# Substitutions in a minibinder against procollagen-proline 4-dioxygenase

The target was procollagen-proline 4-dioxygenase from Magnoliopsida.

Target sequence: MSRVLCFLLFLVLIIQTDEVQSSYAGSASSIINPSKVKQISWIPRAFVYQGFLTDLECDHLISLAKSELKRSAVADNLSGDSQLSDVRTSSGMFISKNKDPIVSGIEDRISAWTFLPKENGEDIQVLRYEHGQKYDPHYDYFADKVNIVQGGHRLATVLMYLTNVTKGGETVFPEAEEPPRRRGSKKSSDLSECAKKGIAVKPRRGDALLFFSLDTNAIPDTNSLHAGCPVLEGEKWSATKWIHVDSFDKIVGAGGGCSDQHDSCERWASLGECTNNPVYMVGSSDLPGYCRKSCKACL

Starting binder: MLSREEIIEILRFIRDRAREAISAAMEALEELEDRRGGEAESEEERELREMISALSEIILAIQSVIRELRRRR

Predicted structure:
């Protein structure tokens, strides 16, 4: 008994010390400068943050990716299996969450900017586009039930540009609604023909694009259709953080909101177990019980 | 050295085994109650209830640690 208690107290002390140091080390990297953020679209909600990454951070992500690049796979909306496709012809790899202090600092800054929990994010995907490579028009939200098992729908995307691209490589939203007052009548001839098809973002090293694939009611936003325009001169490196509606660290099952998960829940509730055994029957917001419906613990 | 996330996953594994044990204990209680037909509670039934209580305390302690690990991110 006392040896187990001493061991548990020791583990708690170690955990607390690590958390304090980690929290302190991460706070400076999470500073957001709102004056560098510009909203570029109302529907879908889309924002550009100028200089979101430093040159060192851009080089770090490229360095992590260079030796392990593979032709990227496109998620299969019907089966949930990743497959190679003509839709996205870039090369890519995934950087594990919290890979190192620099990656963790970038992930903290994304959370600070988006106000979304780090747990809801996927691994960062680094993509390299060579001349002629593209990503055809697509949505980031899923149309099938298989890809939403882990964390639900993708709610938001943070696309970080790691290089300048001489010509092409823009991100374009062909279905986005233009602002009521357009800044200037004509856009620069620097845009590729692909980019002229909608609201476009030129890839500038260190800039980040935030856009939402769901509307404010958590319904898929069909105006969020977007594409990576072909690279016409130079090469494009980008890093993408996909952020889900729920924790990506858990599998979200059917009936997770208001349901009973045992055939005997109604009987146990009638016998008073909702009061006698509240941890199992009712639980809490971060660990829902097995019999929440029968215990009338749903909102 | 274990990461914060790896520690959380170990704690979740332990917690989930405790929840499964409570489920099994509640099923056993239900079977024992059915067999005795409303007579006085047996010593075995009391032992199962004590086990459920102890497992519930372990689950609450684990969730407290997990919440603390997540708050500092």
């Amino acid at each position: 008994m006392s040896r187990v208690l001493c061991f548990l107290l020791f583990l708690v002390l170690i955990i607390q010390t690590d958390e304090v140091q980690s929290s302190y080390a991460g706070s400076a990297s999470s500073i957001i400068n709102p004056s560098k953020v510009k909203q570029i679209s109302w529907i879908p909600r889309a924002f550009v943050y100028q200089g979101f990454l430093t040159d060192l951070e851009c080089d770090h992500l490229i360095s992590l990716a260079k030796s392990e690049l593979k032709r990227s796979a496109v998620a299969d909306n019907l089966s949930g299996d990743s497959q190679l496709s003509d839709v996205r012809t870039s090369s890519g790899m995934f950087i594990s969450k919290n890979k190192d202090p620099i990656v963790s600092g970038i992930e903290d800054r994304i959370s600070a900017w988006t106000f979304l929990p780090k747990e809801n994010g996927e691994d960062i995907q680094v993509l390299r586009y060579e001349h002629g490579q593209k990503y055809d028009p697509h949505y980031d939200y899923f149309a099938d039930k298989v890809n939403i098992v882990q964390g639900g729908h993708r709610l938001a995307t943070v696309l970080m540009y790691l290089t300048n691209v001489t010509k092409g490589g823009e991100t374009v939203f062909p279905e986005a609604e233009e602002p009521p007052r357009r800044r200037g009548s004509k856009k620069s001839s620097d845009l590729s023909e692909c980019a002229k098809k909608g609201i476009a973002v030129k890839p500038r090293r260190g800039d980040a694009l935030l856009f939402f694939s769901l509307d404010t009611n958590a319904i898929p936003d069909t105006n969020s259709l977007h594409a990576g325009c072909p690279v016409l001169e130079g090469e494009k490196w980008s890093a993408t953080k996909w952020i889900h509606v729920d924790s990506f660290d858990k599998i979200v099952g059917a009936g997770g909101g208001c349901s009973d998960q045992h055939d005997s829940c109604e009987r146990w509730a009638s016998l008073g177990e909702c009061t006698n055994n509240p941890v199992y029957m009712v639980g809490s917001s971060d660990l829902p019980g097995y019999c929440r419906k029968s215990c009338k613990a749903c909102l | 050295m274990l990461s914060r996330e790896e520690i959380i996953e170990i704690l979740r594994f332990i917690r989930d085994r405790a929840r499964e044990a409570i489920s099994a204990a509640m099923e056993a209680l239900e079977e024992l109650e059915d067999r005795r037909g409303g007579e006085a509670e047996s010593e075995e039934e009391r032992e199962l209830r004590e086990m459920i209580s102890a497992l519930s305390e372990i689950i609450l302690a684990i969730q407290s640690v997990i919440r603390e690990l997540r708050r500092r991110r």

Nothing was measured at the bench: all structures and effects on binding described here are computed predictions.

1. The first variant carried E30A, in helix 1 of the binder. E30 had hydrogen bonded to target S264 and lain against target R267, forming a salt bridge. The variant ranked better than the starting design and became the parent. The binder adopted a different pose, with the backbone of A30 hydrogen bonding to R267. Exposed salt bridges often contribute little, and shedding this one may have let the helix settle more favorably.

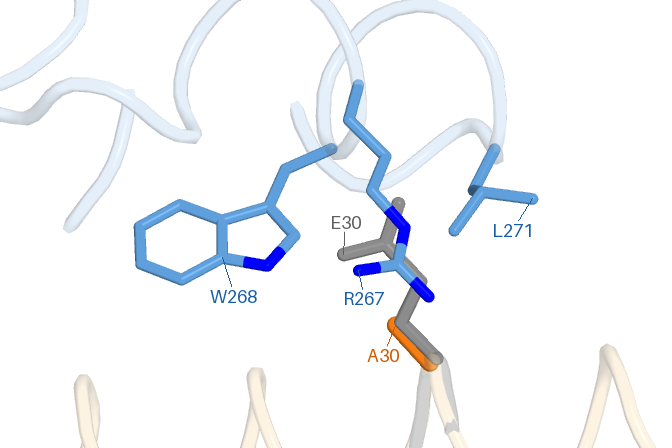
E30A beside target R267, W268 and L271, with the old side chain in gray, the new one in orange and target residues in blue. Here and below, any dashes link polar atoms that lie close in one sampled model; the text counts only contacts that most of the models share.

2. E33F+E57W put an aromatic residue on each helix. E33 had sat near the like charge of target E273, while E57 had no lasting contact. The ranking was essentially unchanged, and the parent was kept. F33 rested on target L271 and W57 found no partner. Trading a repulsion for a hydrophobic contact looked useful, so the contacts did not explain the lack of gain.

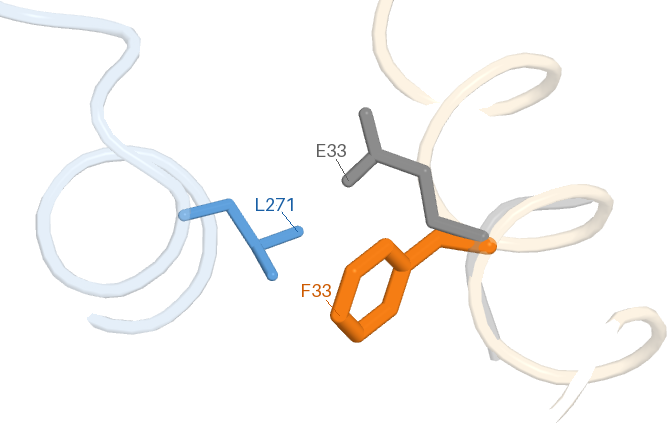
E33F with target L271.

3. In M1G+R19M+R46K, only R19 had engaged the target, lying against Y280, L287 and Y290 and hydrogen bonding to the backbone of P288. This variant came out ahead in the prediction, and all three substitutions were carried forward. M19 gave up the hydrogen bond but kept the same packing partners, while G1 and K46 stayed out of the interface. Methionine plausibly suited that hydrophobic patch better than a charged side chain, although R19M was not tested alone.

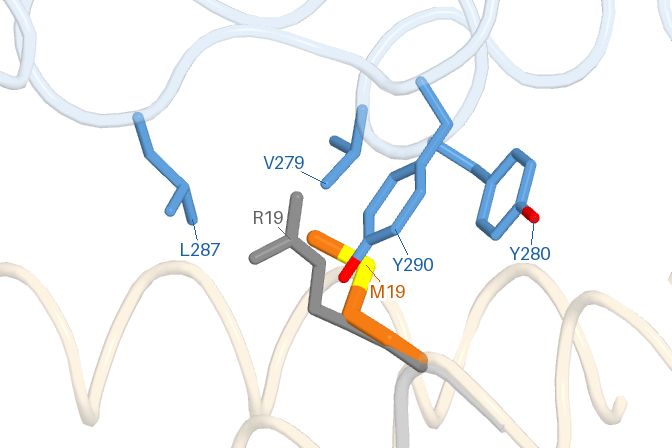
R19M among target V279, Y280, L287 and Y290.

4. Next came I52M+Q63F+R73Q. On helix 2, I52 had touched target N277, and Q63 had hydrogen bonded to target D286 while packing against it and L287. The terminal R73 had no stable partner. The variant ranked far worse than the parent. It could not be placed reliably on the target, so its contacts could not be read. A phenyl ring replacing a hydrogen bond donor beside an aspartate was a reasonable suspect, but the other substitutions could have contributed.

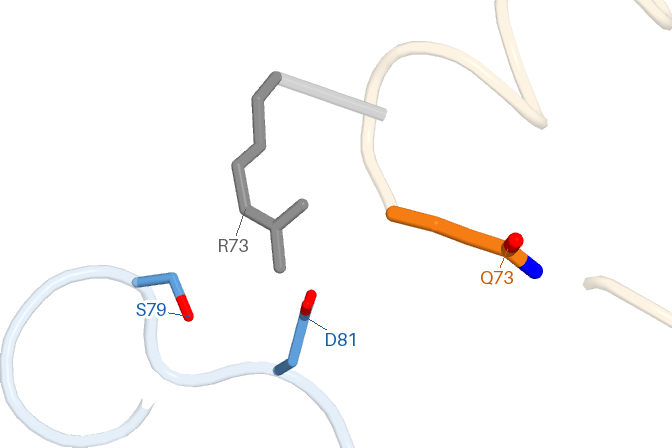
R73Q, with target S79 and D81 drawn.

5. D34S+R49Y+S56Q altered two salt bridge positions, binder D34 facing target R267 and binder R49 facing target E273, along with S56, which sat against target V279. The combination was predicted to weaken binding and was dropped. S34 made no regular contact, and Y49 only grazed E273. Q56 added hydrogen bonds to target N277 and the backbone of N276 and V279, and binder M19 now reached V279. These gains apparently did not make up for losing both charge pairs, or the longer glutamine itself fitted poorly.

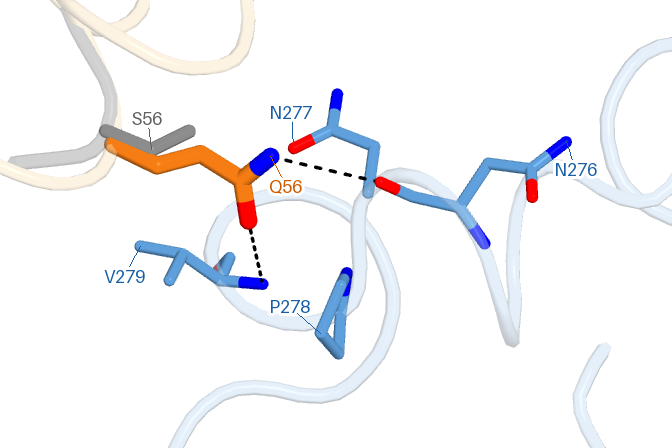
S56Q alongside target N276, N277, P278 and V279.

6. S23H+Q63K replaced a serine that lay against target Y280 and the glutamine that engaged target D286 and L287. It came out behind the parent in the prediction. In a different pose, H23 hydrogen bonded to Y280 and packed against it and Y290, but K63 merely brushed target S284 and formed no salt bridge with D286. Both variants that replaced Q63 lost ground, suggesting that its amide fitted this loop well, though neither isolated the position.

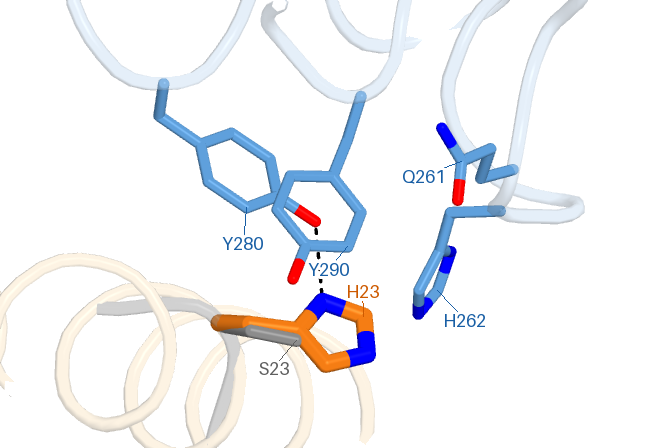
S23H with target Q261, H262, Y280 and Y290.

7. E9D+I22L made two conservative changes in helix 1, where E9 had no persistent contact and I22 leaned on target Y280. The pair was predicted to be harmful. D9 remained unengaged and L22 still met Y280, but the binder shifted and its R49 lost the salt bridge to target E273. The different branching of leucine may have nudged the helices out of their earlier position.

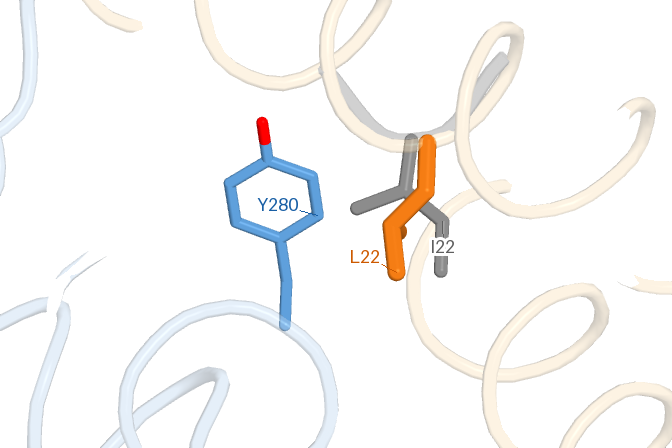
I22L next to target Y280.

8. M19W+E33M+R49N changed the methionine on target Y280, L287 and Y290, a glutamate that only skimmed target L271, and the arginine paired with target E273. The variant ranked worse, so the parent stood. W19 kept its patch and added V279, and M33 packed against L271. However, N49 had no partner, and binder M26 lost touch with target N277. As in variant 5, extra contacts may have failed to offset the missing R49 salt bridge; the bulk of tryptophan could also have displaced the helix.

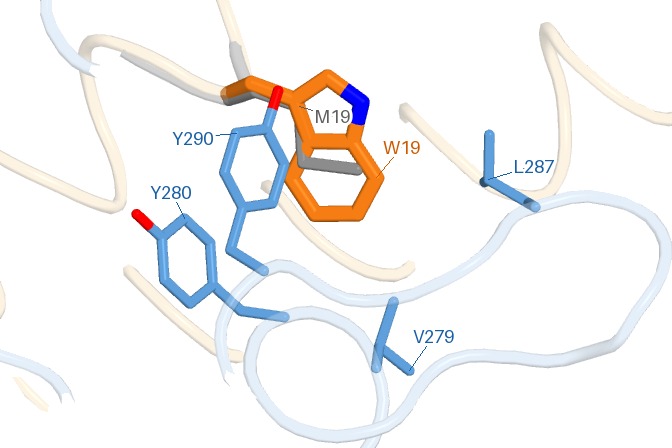
M19W among target V279, Y280, L287 and Y290.

9. E9R reversed the charge at a helix 1 position with no lasting hold on the target. It was predicted to be harmless but offered no advantage, and was not kept. R9 found no steady partner either, which probably explained why its charge mattered so little.

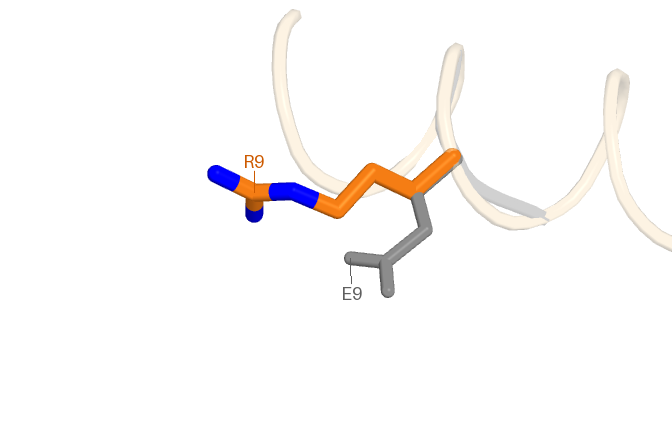
E9R, with no target residue near enough to be drawn.

10. E9D alone shortened the same unengaged side chain. This variant ranked about level with the parent, which was retained. D9 again formed no persistent contact. By comparison, the setback in variant 7 most likely came from I22L.

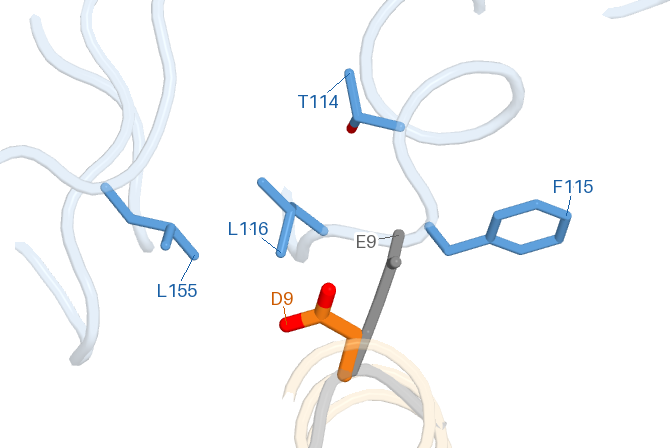
E9D, with target T114, F115, L116 and L155 drawn.

11. R12K+M26F+E27F fell entirely within helix 1. R12 had no regular partner, but M26 nestled among target W268, E273, N277, Y280 and M281, and E27 hydrogen bonded to target S264 while lying against W268. The prediction put this variant far behind the parent. No trustworthy pose emerged. Two adjacent rigid rings may have been too much for a site that had accommodated a flexible methionine and a polar glutamate, though their separate effects were unknown.

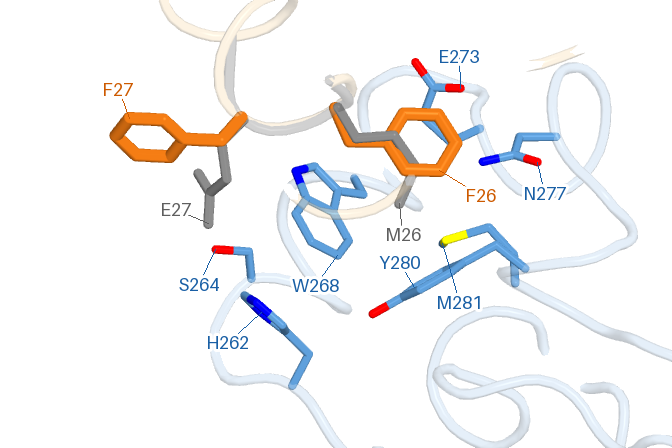
M26F+E27F with target H262, S264, W268, E273, N277, Y280 and M281.

12. E9M removed the charge from position 9, still outside the parent's interface. The ranking hardly moved, and the parent stayed. M9 gained no stable contact, consistent with a position indifferent to acidic, basic or hydrophobic side chains.

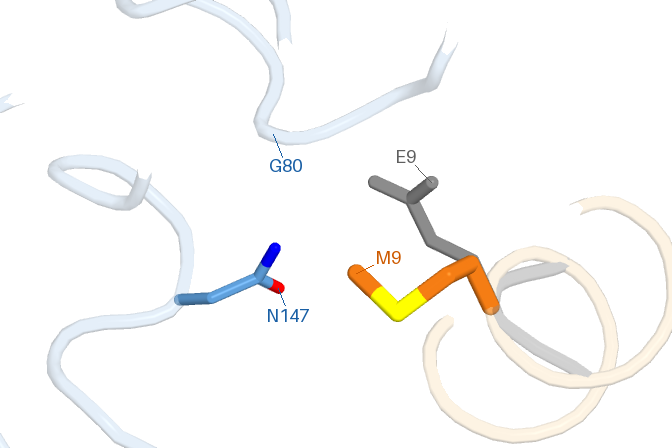
E9M, with target G80 and N147 drawn.

13. I22S+E33Y exchanged the isoleucine on target Y280 and the glutamate at the fringe of target L271. Together they were predicted to strengthen binding, and the variant became the parent. S22 hydrogen bonded to target N277, Y33 packed against L271, and binder E27 gained a hydrogen bond to target W268. A small polar residue at 22 may have let helix 1 seat better. Neither substitution was isolated, and reaching L271 had not been enough for the combinations in variants 2 and 8.

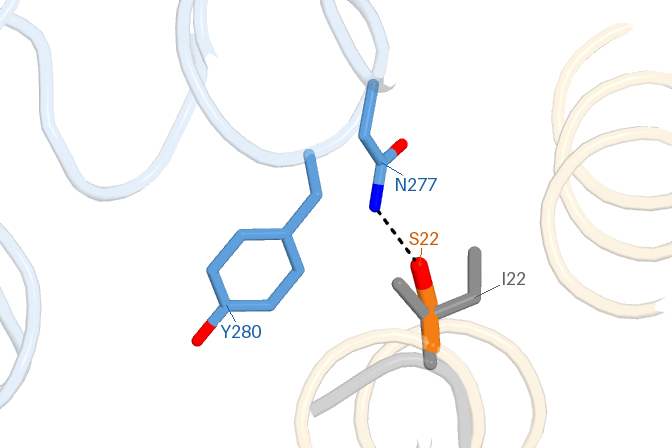
I22S beside target N277 and Y280.

14. L29K+R73K replaced a leucine in glancing contact with target E273 and the unengaged terminal arginine. The result was a near tie in the prediction, and neither substitution was adopted. K29 formed a salt bridge with E273 while binder R49 lost its own, and K73 remained free. One cation seemed simply to have taken over from another.

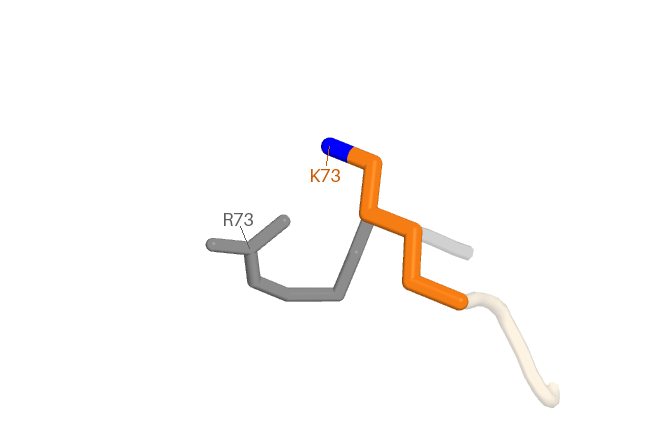
R73K, with no target residue close enough to show.

15. R12E+S22I+Y33R reversed a charge outside the interface, restored isoleucine where S22 had bonded to target N277, and replaced the tyrosine on target L271. It ranked worse than the parent. E12 found no partner, I22 returned to target Y280, and R33 hydrogen bonded to the L271 backbone and paired with target E273. Binder E27 gained a salt bridge to target R267 but lost its hydrogen bond to W268, and binder S23 also slipped off that tryptophan. The new charge pairs may have been worth less than the fit around W268 and N277.

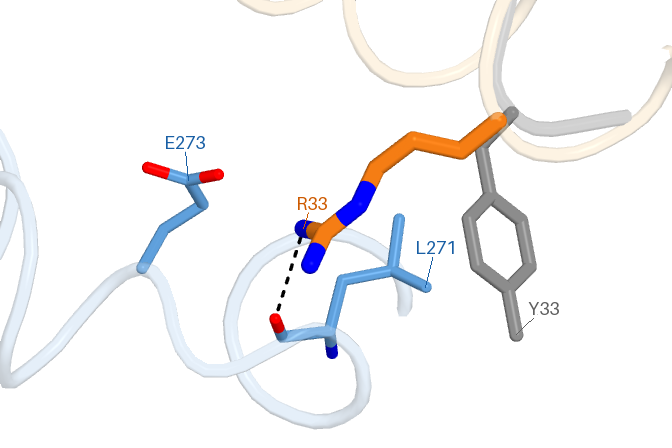
Y33R with target L271 and E273.

The best design was variant 13, which carried M1G+R19M+I22S+E30A+E33Y+R46K. It ranked far better than the starting binder, and its interface was predicted with confidence.

Final binder: GLSREEIIEILRFIRDRAMEASSAAMEALAELYDRRGGEAESEEEKELREMISALSEIILAIQSVIRELRRRR

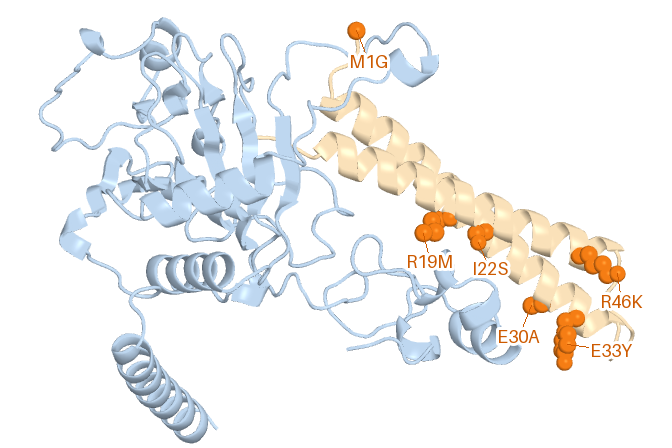
The final complex, with the target in pale blue, the binder in pale orange and side chains that differ from the start as orange spheres.

Overall, the predictions favored a binder with flexible hydrophobic side chains at the center of the interface and polar partners around them. On helix 1, M19 covered target Y280, L287 and Y290, with R15 also on L287, and M26 occupied the site around target W268, Y280 and M281. The preferred combination had small residues at 22, 23 and 30, E27 hydrogen bonding to target S264 and W268, and Y33 on target L271. Only A30 was shown to help on its own.

On helix 2, I52 met target N277, while S56, I59 and L60 gathered around target V279. The favored design answered the target's charges with D34 for R267, Q63 and R67 for D286, and a cation for E273, supplied by R49 or about equally well by K29. Binder position 9 tolerated every replacement tried.

The predictions argued against leucine at 22 and, with the caution due to combined substitutions, against phenylalanines at 26 and 27, replacing Q63, or leaving target E273 without a positive partner. They repeatedly favored keeping this existing fit over adding contacts at its expense.